Designing a nanobody against a Spirochaetia DUF5659 protein

The target was a DUF5659 domain-containing protein from Spirochaetia, or possibly one domain of it: MEERVITTDLYEGAYYLCRGAQLANVAGKKWNGKIACELTFSSPQMAELQISFFKGEALVNLLTFRRMFGQVHALTYKEKRRCQNILKNGGSL

The starting binder was a 114-residue nanobody: QVQLVETGGGLVQPGGSLRLSCTASGFTFDEYTMTWYRQAPGKQRELVAVISSSGSRTNYTDSVRGRFTISRDNTKNMVYLQMNSLKPEDTAVYYCNVRTQVSWGQGTQVTVSS

Predicted structure:
């Protein structure tokens, strides 16, 4: 059974991808005059992954992490541009 | 539009107990892990406990293991933290969350003092 976690931290997100979680959603939200991207991850073991990250026990292959970080960064950049266009045209997020 | 309301805090003597409650809305509650965090004065917010979406798996930071119990009721969209054998170092504002940076509740103050 899949579990979900939401985070705005790209390093946390890249870690989850390194551990085989799926990125289920990317959604921009207005926050302090900026757009924060909420990343939703799913895996059968999200609770365990979340704990490992916060306890400082998150070990990853460096090159795999670099690639995963690039992926989440690119997706958040695309979502931020989409949200900026909506707001520029008077829409709501 | 995640909304989180924490209740149940208070003043208690060392060795005492409290039960915190969290009412959650604005998302499909039974699909998400839930966490309790705490923040003591002058410290960063720290993770205390996590519970799986079904409630069948739990984990805790080392300083509370064996004393605190996290649970959930998916029919009522509620998360609980039973805190036993309380110590002065447990003094903090306690928050529940799904780990979203933009949707924190007000928290509930727990003070453990002689």
């Amino acid at each position: 059974m899949e579990e979900r976690v939401i985070t705005t931290d790209l390093y946390e997100g890249a870690y989850y991808l390194c551990r085989g979680a799926q990125l289920a959603n990317v959604a921009g939200k207005k926050w302090n005059g900026k757009i924060a991207c909420e990343l939703t991850f799913s895996s059968p073991q999200m609770a365990e992954l979340q704990i490992s990250f916060f306890k400082g026990e998150a070990l990853v292959n460096l090159l795999t992490f670099r690639r995963m970080f690039g992926q989440v960064h690119a997706l958040t950049y695309k979502e931020k541009r989409r949200c900026q266009n909506i707001l520029k045209n008077g829409g709501s997020l | 539009q995640v909304q989180l309301v924490e209740t149940g805090g208070g003043l208690v003597q060392p060795g005492g107990s409290l039960r915190l409650s969290c009412t959650a809305s604005g998302f499909t509650f039974d699909e998400y892990t839930m966490t309790w965090y705490r923040q003591a004065p002058g410290k960063q917010r720290e993770l205390v406990a996590v519970i799986s979406s079904s409630g069948s798996r739990t984990n805790y930071t080392d300083s509370v293991r064996g004393r605190f119990t996290i649970s959930r009721d998916n029919t009522k969209n509620m998360v609980y933290l039973q805190m036993n054998s309380l110590k002065p170092e447990d003094t903090a504002v306690y928050y529940c969350n799904v780990r979203t940076q933009v949707s924190w509740g007000q928290g509930t103050q727990v003070t453990v003092s002689s």

The site combined the target's strand from Glu3 to Thr7 with a helical face bearing Ala47, Glu48, Gln50, Ile51, Phe54 and Lys55. The binder's CDR1 lay along the strand, CDR2 and nearby framework met the helix, and CDR3 reached target Glu12, Trp31 and Glu38. Numbering is sequential along each chain, not by an antibody scheme.

All structures and shifts in binding were computed, and none was checked by experiment. Each variant was built on the best design so far, the incumbent, and compared with it.

1. With Thr33 to Val and Val98 to Glu, predicted engagement was greatly enhanced, and this variant became the incumbent. In CDR1, Val33 gave up threonine's hydrogen bond to target Gln50 but kept the backbone bond to Arg4 and the contacts with Glu3, Val5, Met46 and Ala47. That largely nonpolar patch may suit a methyl better than a hydroxyl. CDR3 residue 98 only grazed target Ile6 before and after, and neither change was tested alone.

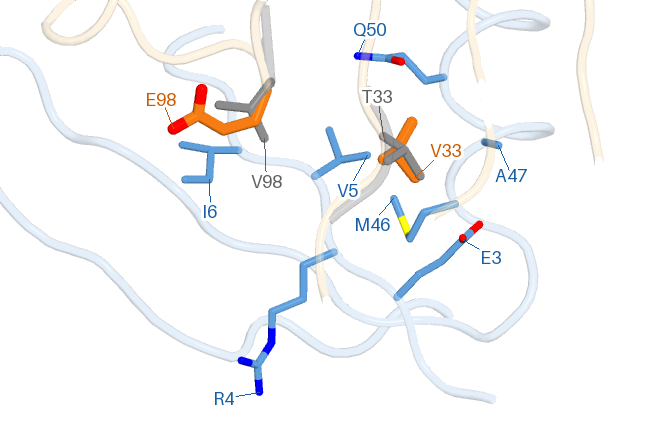
Thr33 to Val and Val98 to Glu near target Val5, Ile6, Met46 and Gln50, with old side chains gray, new ones orange and target residues blue. Here and below, any dashes link polar atoms that lie close in one sampled model; the text follows the consensus of the predictions, so the two can differ.

2. Predicted binding after Tyr32 to Phe and Ser53 to Asn was far worse than the incumbent's. Phe32 lay against target Arg4 and Ile6 as tyrosine had. In CDR2, Asn53 traded serine's hydrogen bonds with target Glu3 for simple contact and a bond to the Glu2 backbone, making it the likelier culprit.

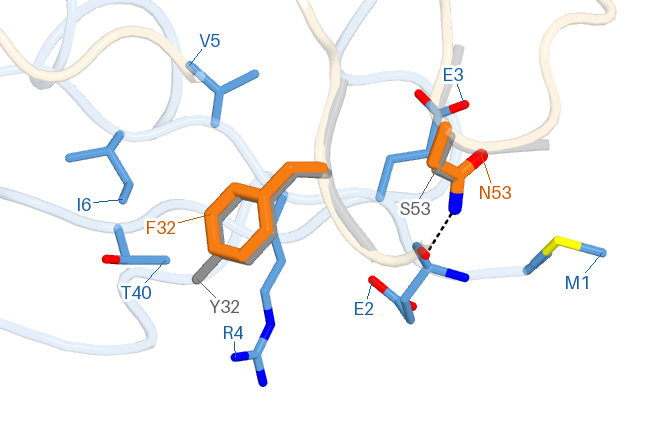
Tyr32 to Phe and Ser53 to Asn beside target Glu2, Glu3, Arg4 and Ile6.

3. Modelling placed Thr35 to Asn with Arg99 to Gly above the incumbent, and both were carried forward. Asn35 hydrogen-bonded to target Gln50, as threonine had. Gly99 surrendered arginine's salt bridge to target Glu12 and its contact with Phe54, merely brushing Ile6, Thr7 and Gln50. The contacts do not explain the gain, though glycine may have let CDR3 settle more easily.

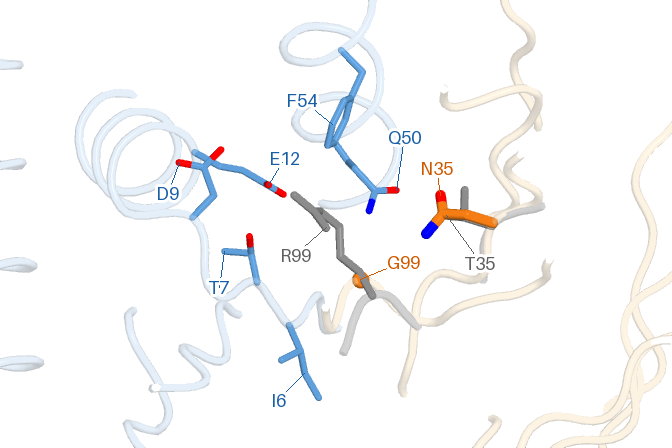
Arg99 to Gly and Thr35 to Asn near target Glu12, Gln50 and Phe54.

4. The variant with Val33 to Gly and Val50 to Ser was predicted to lower affinity sharply. No reliable arrangement of the complex emerged. Val33 had covered target Val5, Met46 and Ala47, and CDR2's Val50 had covered Ala47 and Ile51, so shrinking both probably removed much of the hydrophobic contact.

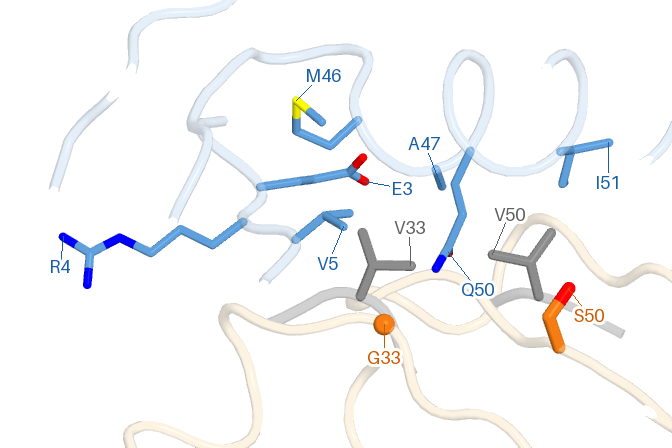
Val33 to Gly and Val50 to Ser with target Val5, Met46, Ala47 and Ile51.

5. With Tyr32 to Phe and Arg57 to Gly, modelled engagement was badly impaired. Phe32 still met target Arg4 and Ile6, and added Thr40. Arg57 in CDR2 had formed salt bridges to target Glu3 and Glu48 and a hydrogen bond to the Pro44 backbone. Glycine replaced none of these, the more plausible cause of the drop.

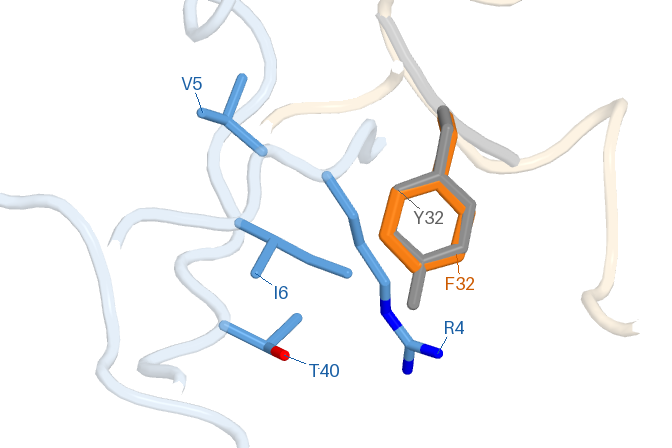
Tyr32 to Phe beside target Arg4, Val5, Ile6 and Thr40.

6. Computed binding after Ser53 to Tyr and Arg57 to Gln fell far below the incumbent's. Tyr53 rested against target Met1 and Glu3, keeping only the backbone bond to Glu3. Neutral Gln57 found no lasting partner among the glutamates that arginine had bridged. The framework salt bridge from Asp62 to target Lys55 also disappeared.

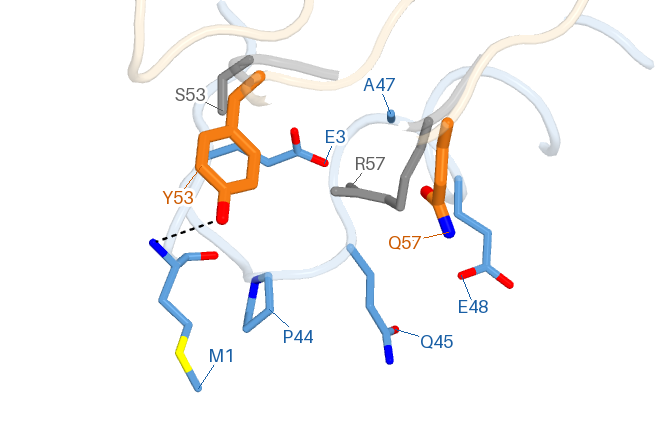
Arg57 to Gln and Ser53 to Tyr near target Met1, Glu3, Pro44 and Glu48.

7. Prediction placed Val33 to Asp with Val50 to Leu below the incumbent. Leu50 kept valine's contacts with target Ala47 and Ile51, but Asp33 left its patch and only skimmed Arg4. The binder shifted, its Glu31 and Tyr32 losing target Arg4 while its Val2 reached target Trp31 and Asn32. A carboxylate was probably unwelcome among nonpolar groups and beside target Glu3.

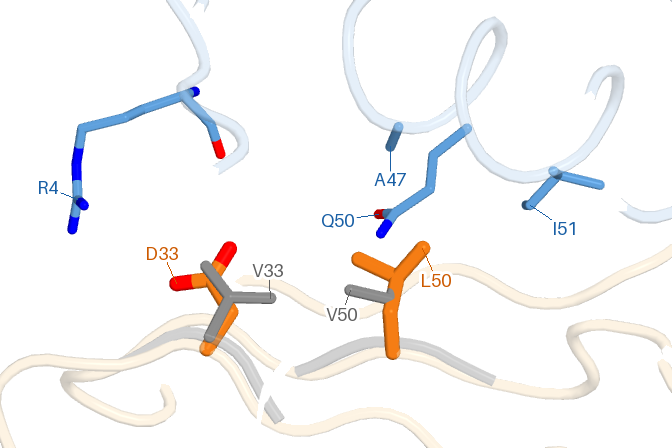
Val33 to Asp and Val50 to Leu near target Arg4, Ala47 and Ile51, with the old binder laid onto the new pose.

8. The variant with Arg57 to Asn and Gly99 to Asp was computed to be strongly affinity-lowering. It could not be docked with confidence. Asparagine lacked the charge behind Arg57's salt bridges, and Asp99 may have brought a negative charge close to target Glu12.

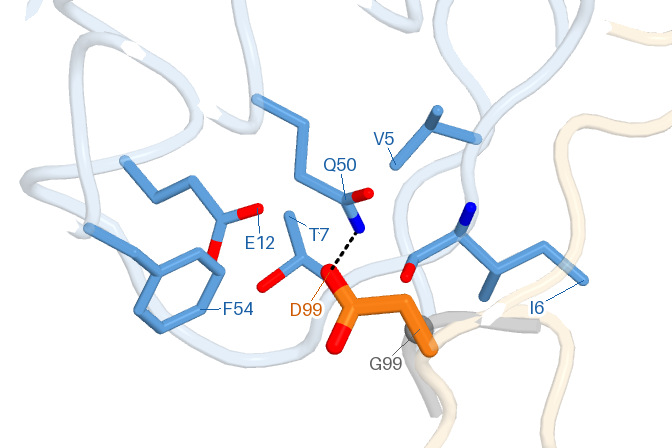
Gly99 to Asp among target Ile6, Thr7, Glu12 and Gln50.

9. With Glu31 to Tyr and Tyr32 to Arg, expected engagement was greatly impaired. Residue 31 lost its salt bridge to target Arg4, and its backbone bond moved from Arg4 to Ile6. Arg32 left tyrosine's place on Arg4 and Ile6 to reach target Thr7 and Glu12. CDR1 had apparently slipped along the strand, and its new salt bridge to Glu12 did not make up for losses that included the binder's Asn35 bond to Gln50 and Glu98 backbone bond to Ile6.

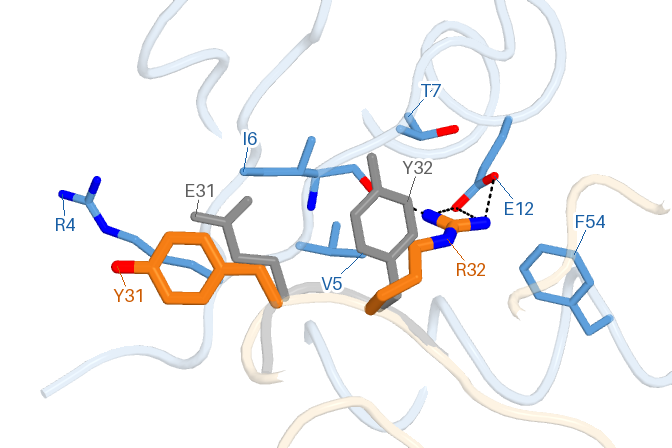
Tyr32 to Arg and Glu31 to Tyr near target Arg4, Ile6 and Glu12, with the old binder laid onto the new pose.

10. Predicted binding after Ser53 to His and Gly99 to Asp was much worse than the incumbent's. No trustworthy pose was found. Histidine removed the small hydroxyl that had bonded to target Glu3, and Asp99 again accompanied a loss of docking, though the two effects could not be separated.

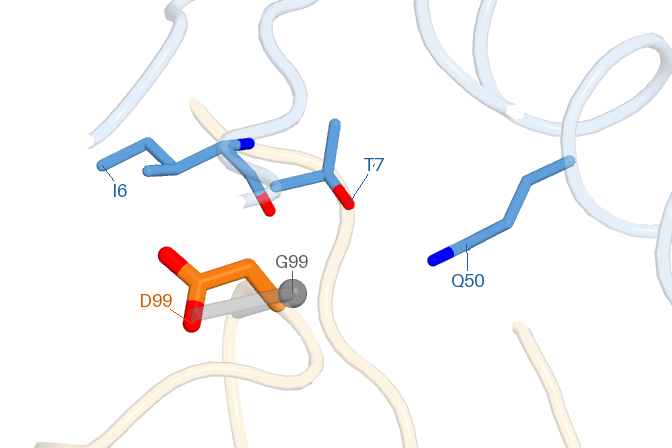
Gly99 to Asp beside target Ile6, Thr7 and Gln50.

11. Modelling put Val33 to Trp with Arg57 to Tyr far below the incumbent. The binder's placement was left uncertain. Tryptophan was probably too large for valine's niche between target Val5 and Ala47, and tyrosine could not form arginine's salt bridges.

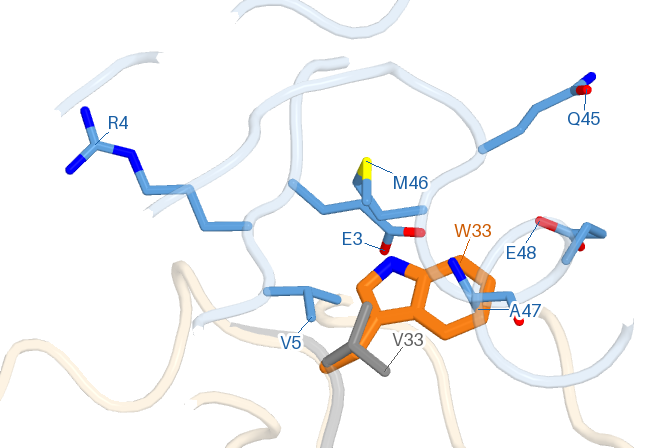
Val33 to Trp near target Val5, Met46 and Ala47, with the variant laid onto the earlier design's pose.

12. The variant with Ser52 to Glu and Gly99 to Thr was predicted to cost a great deal of affinity. It yielded no dependable complex. Ser52 in CDR2 had sat at the edge of target Glu3 and Ala47, where a glutamate might be repelled. Branched threonine may also have restricted the loop at 99.

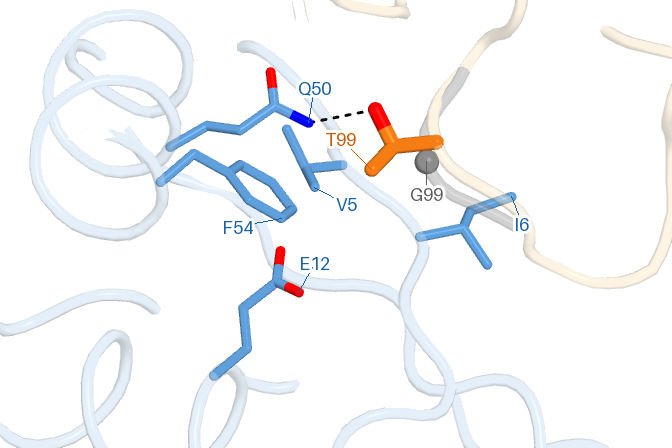
Gly99 to Thr among target Val5, Ile6, Glu12, Gln50 and Phe54.

13. With Val50 to Leu and Arg57 to Lys, modelled engagement was impaired. Leu50 held target Ile51 but exchanged Ala47 for Gln50. Lys57 kept the salt bridge to target Glu48 and lost Glu3 and Pro44. The drop was milder than with uncharged residues at 57, suggesting that charge did part of the job and arginine's broad guanidinium the rest.

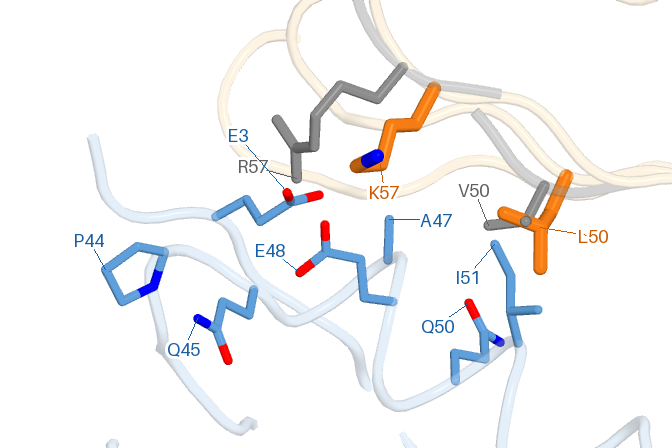
Arg57 to Lys and Val50 to Leu near target Glu3, Glu48, Gln50 and Ile51.

14. Computed binding after Asn35 to Leu and Val50 to Ile was far poorer than the incumbent's. Leu35 touched target Gln50 but could not hydrogen-bond to it, and Ile50 moved from target Ala47 toward Gln50. The framework's Leu47 and Asp62 lost target Ile51 and Lys55, as though the added bulk had eased the binder off the helix.

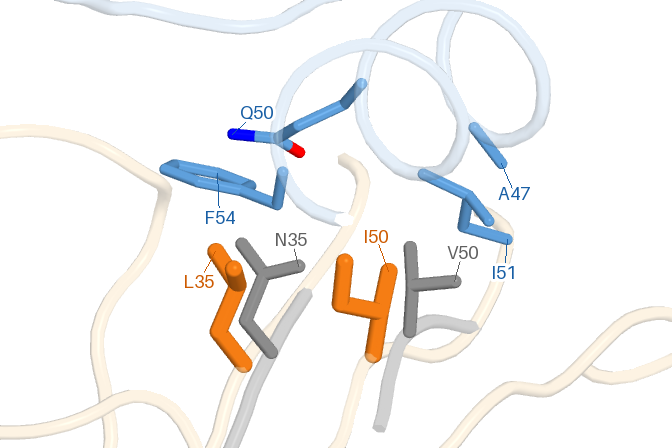
Val50 to Ile and Asn35 to Leu against target Ala47, Gln50, Ile51 and Phe54.

15. Prediction placed Val33 to Thr with Asn35 to Thr far below the incumbent. Both restored starting residues. Thr33 regained its hydrogen bond to target Gln50, but Thr35 lost asparagine's, and the binder's Glu98 lost its backbone bond to target Ile6. At least one of Val33 and Asn35 therefore seemed to matter in its own right.

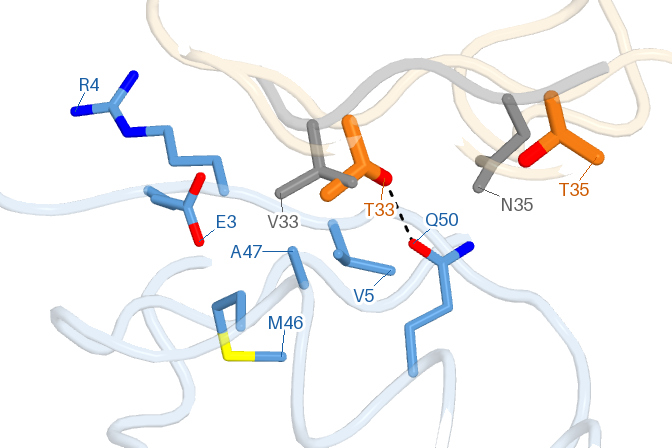
Val33 to Thr and Asn35 to Thr near target Val5, Met46, Ala47 and Gln50.

16. The variant with Thr100 to Asn and Gln101 to Gly was computed to be affinity-enhancing and became the incumbent. Thr100 had touched target Ile6 and bonded to Glu38. Asn100 instead paired its backbone with target Ile6 and Thr8, lay against Thr7 and Phe54, and hydrogen-bonded to Glu12. Gly101 gave up glutamine's firm contact with Thr8, perhaps freeing CDR3 to follow the strand. The binder's Tyr37 and Gly99 also gained bonds to target Gln50, although its Glu98 now sat near the like-charged Glu38.

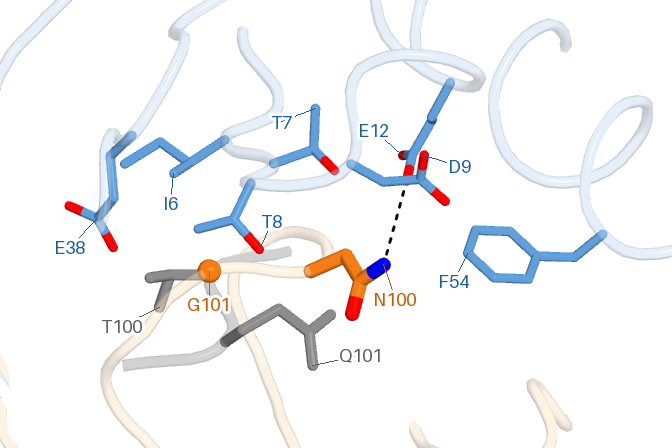
Thr100 to Asn and Gln101 to Gly near target Ile6, Thr8, Glu12, Glu38 and Phe54.

17. With Val50 to Tyr and Gly101 to Arg, predicted engagement was severely impaired. Tyr50 still met target Ala47 and Ile51, and Arg101, where glycine had made only light contact, formed a salt bridge to target Glu38. But the binder's Tyr37, Leu47 and Arg57 lost target Gln50, Ile51 and Pro44, respectively. The larger side chains probably disturbed the fit along the helix.

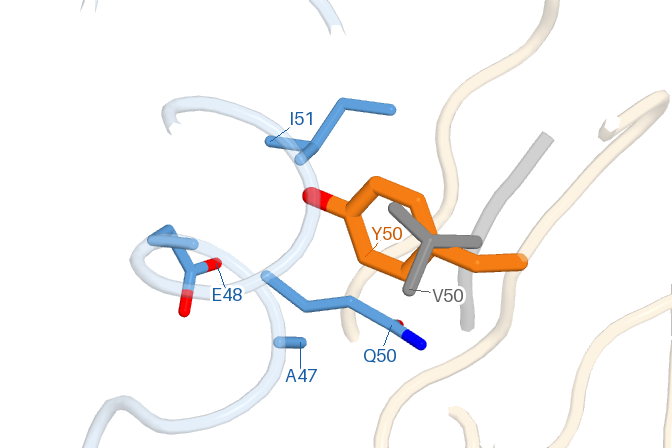
Val50 to Tyr against target Ala47, Glu48, Gln50 and Ile51.

18. Predicted binding after Tyr32 to Phe and Gly101 to Ala was about on par with the incumbent's, which stayed in place. Phe32 added target Val5 and Thr40 to tyrosine's contacts, and Ala101 rested on target Ile6. The binder's Gly99 and Asn100 lost their bonds to Gln50 and Glu12, while its Glu98 moved away from Glu38. Tyrosine's hydroxyl appeared dispensable, which pointed further to Asn53 and Gly57 as the trouble in variants 2 and 5.

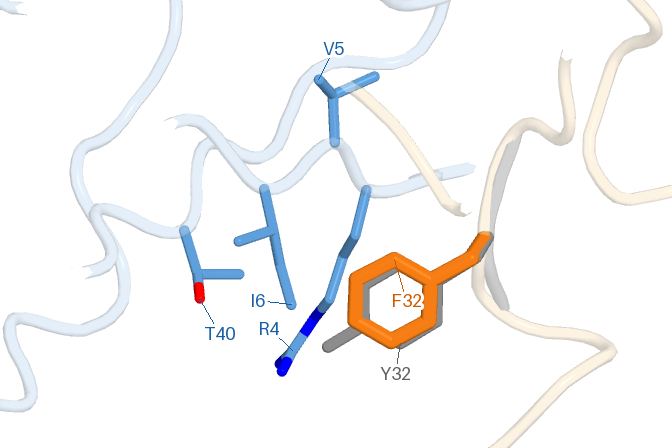
Tyr32 to Phe with target Arg4, Val5, Ile6 and Thr40.

19. Modelling placed Tyr32 to Leu with Arg57 to Gln far below the incumbent. Leu32 hardly reached target Arg4 and Ile6, which the flat ring had covered, and Gln57 kept none of arginine's contacts. The binder's Tyr37 and Gly99 also let go of target Gln50.

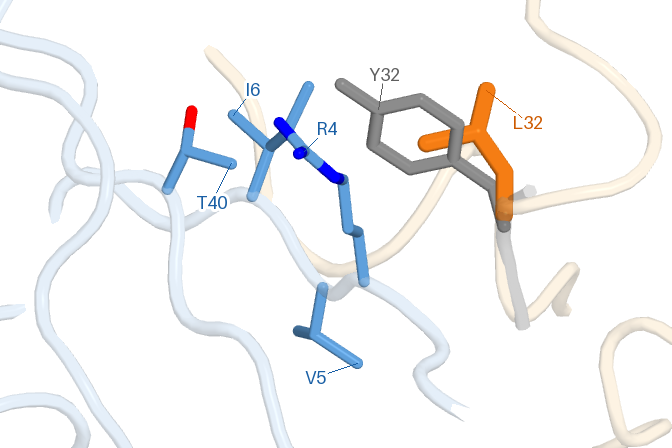
Tyr32 to Leu beside target Arg4, Val5, Ile6 and Thr40.

Variant 16 was the best overall, with a confidently modelled interface and far better predicted binding than the start. It carried Val33, Asn35, Glu98, Gly99, Asn100 and Gly101: QVQLVETGGGLVQPGGSLRLSCTASGFTFDEYVMNWYRQAPGKQRELVAVISSSGSRTNYTDSVRGRFTISRDNTKNMVYLQMNSLKPEDTAVYYCNEGNGVSWGQGTQVTVSS

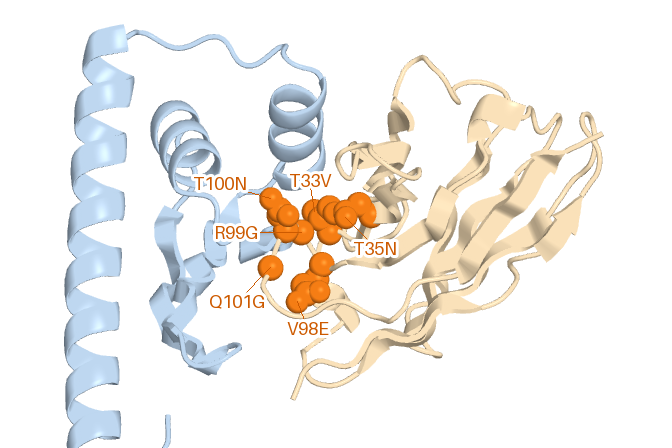
The final complex, with the target pale blue, the binder pale orange and side chains that differ from the start as orange spheres.

Because the changes came in pairs, preferences at single positions remain inferences. The predictions favored a binder that paired its backbone with the target's strand, using residues 31 and 33 at Arg4 and residues 98 and 100 at Ile6 and Thr8. They favored an aromatic ring at 32 and compact valines at 33 and 50, over target Val5, Met46, Ala47 and Ile51. On the polar side they favored Ser53 for target Glu3, Arg57 for Glu3 and Glu48, Asn35 for Gln50, and Asn100 for Glu12, with glycine at 99 and glycine or alanine at 101. The framework's Tyr37, Leu47 and Asp62 completed the hold on the helix.

The predictions disfavored replacing Arg57, changing the size of either valine, enlarging Ser53, and putting acids at 33, 52 or 99. New salt bridges did not rescue variants that lost contacts along the strand or the helix.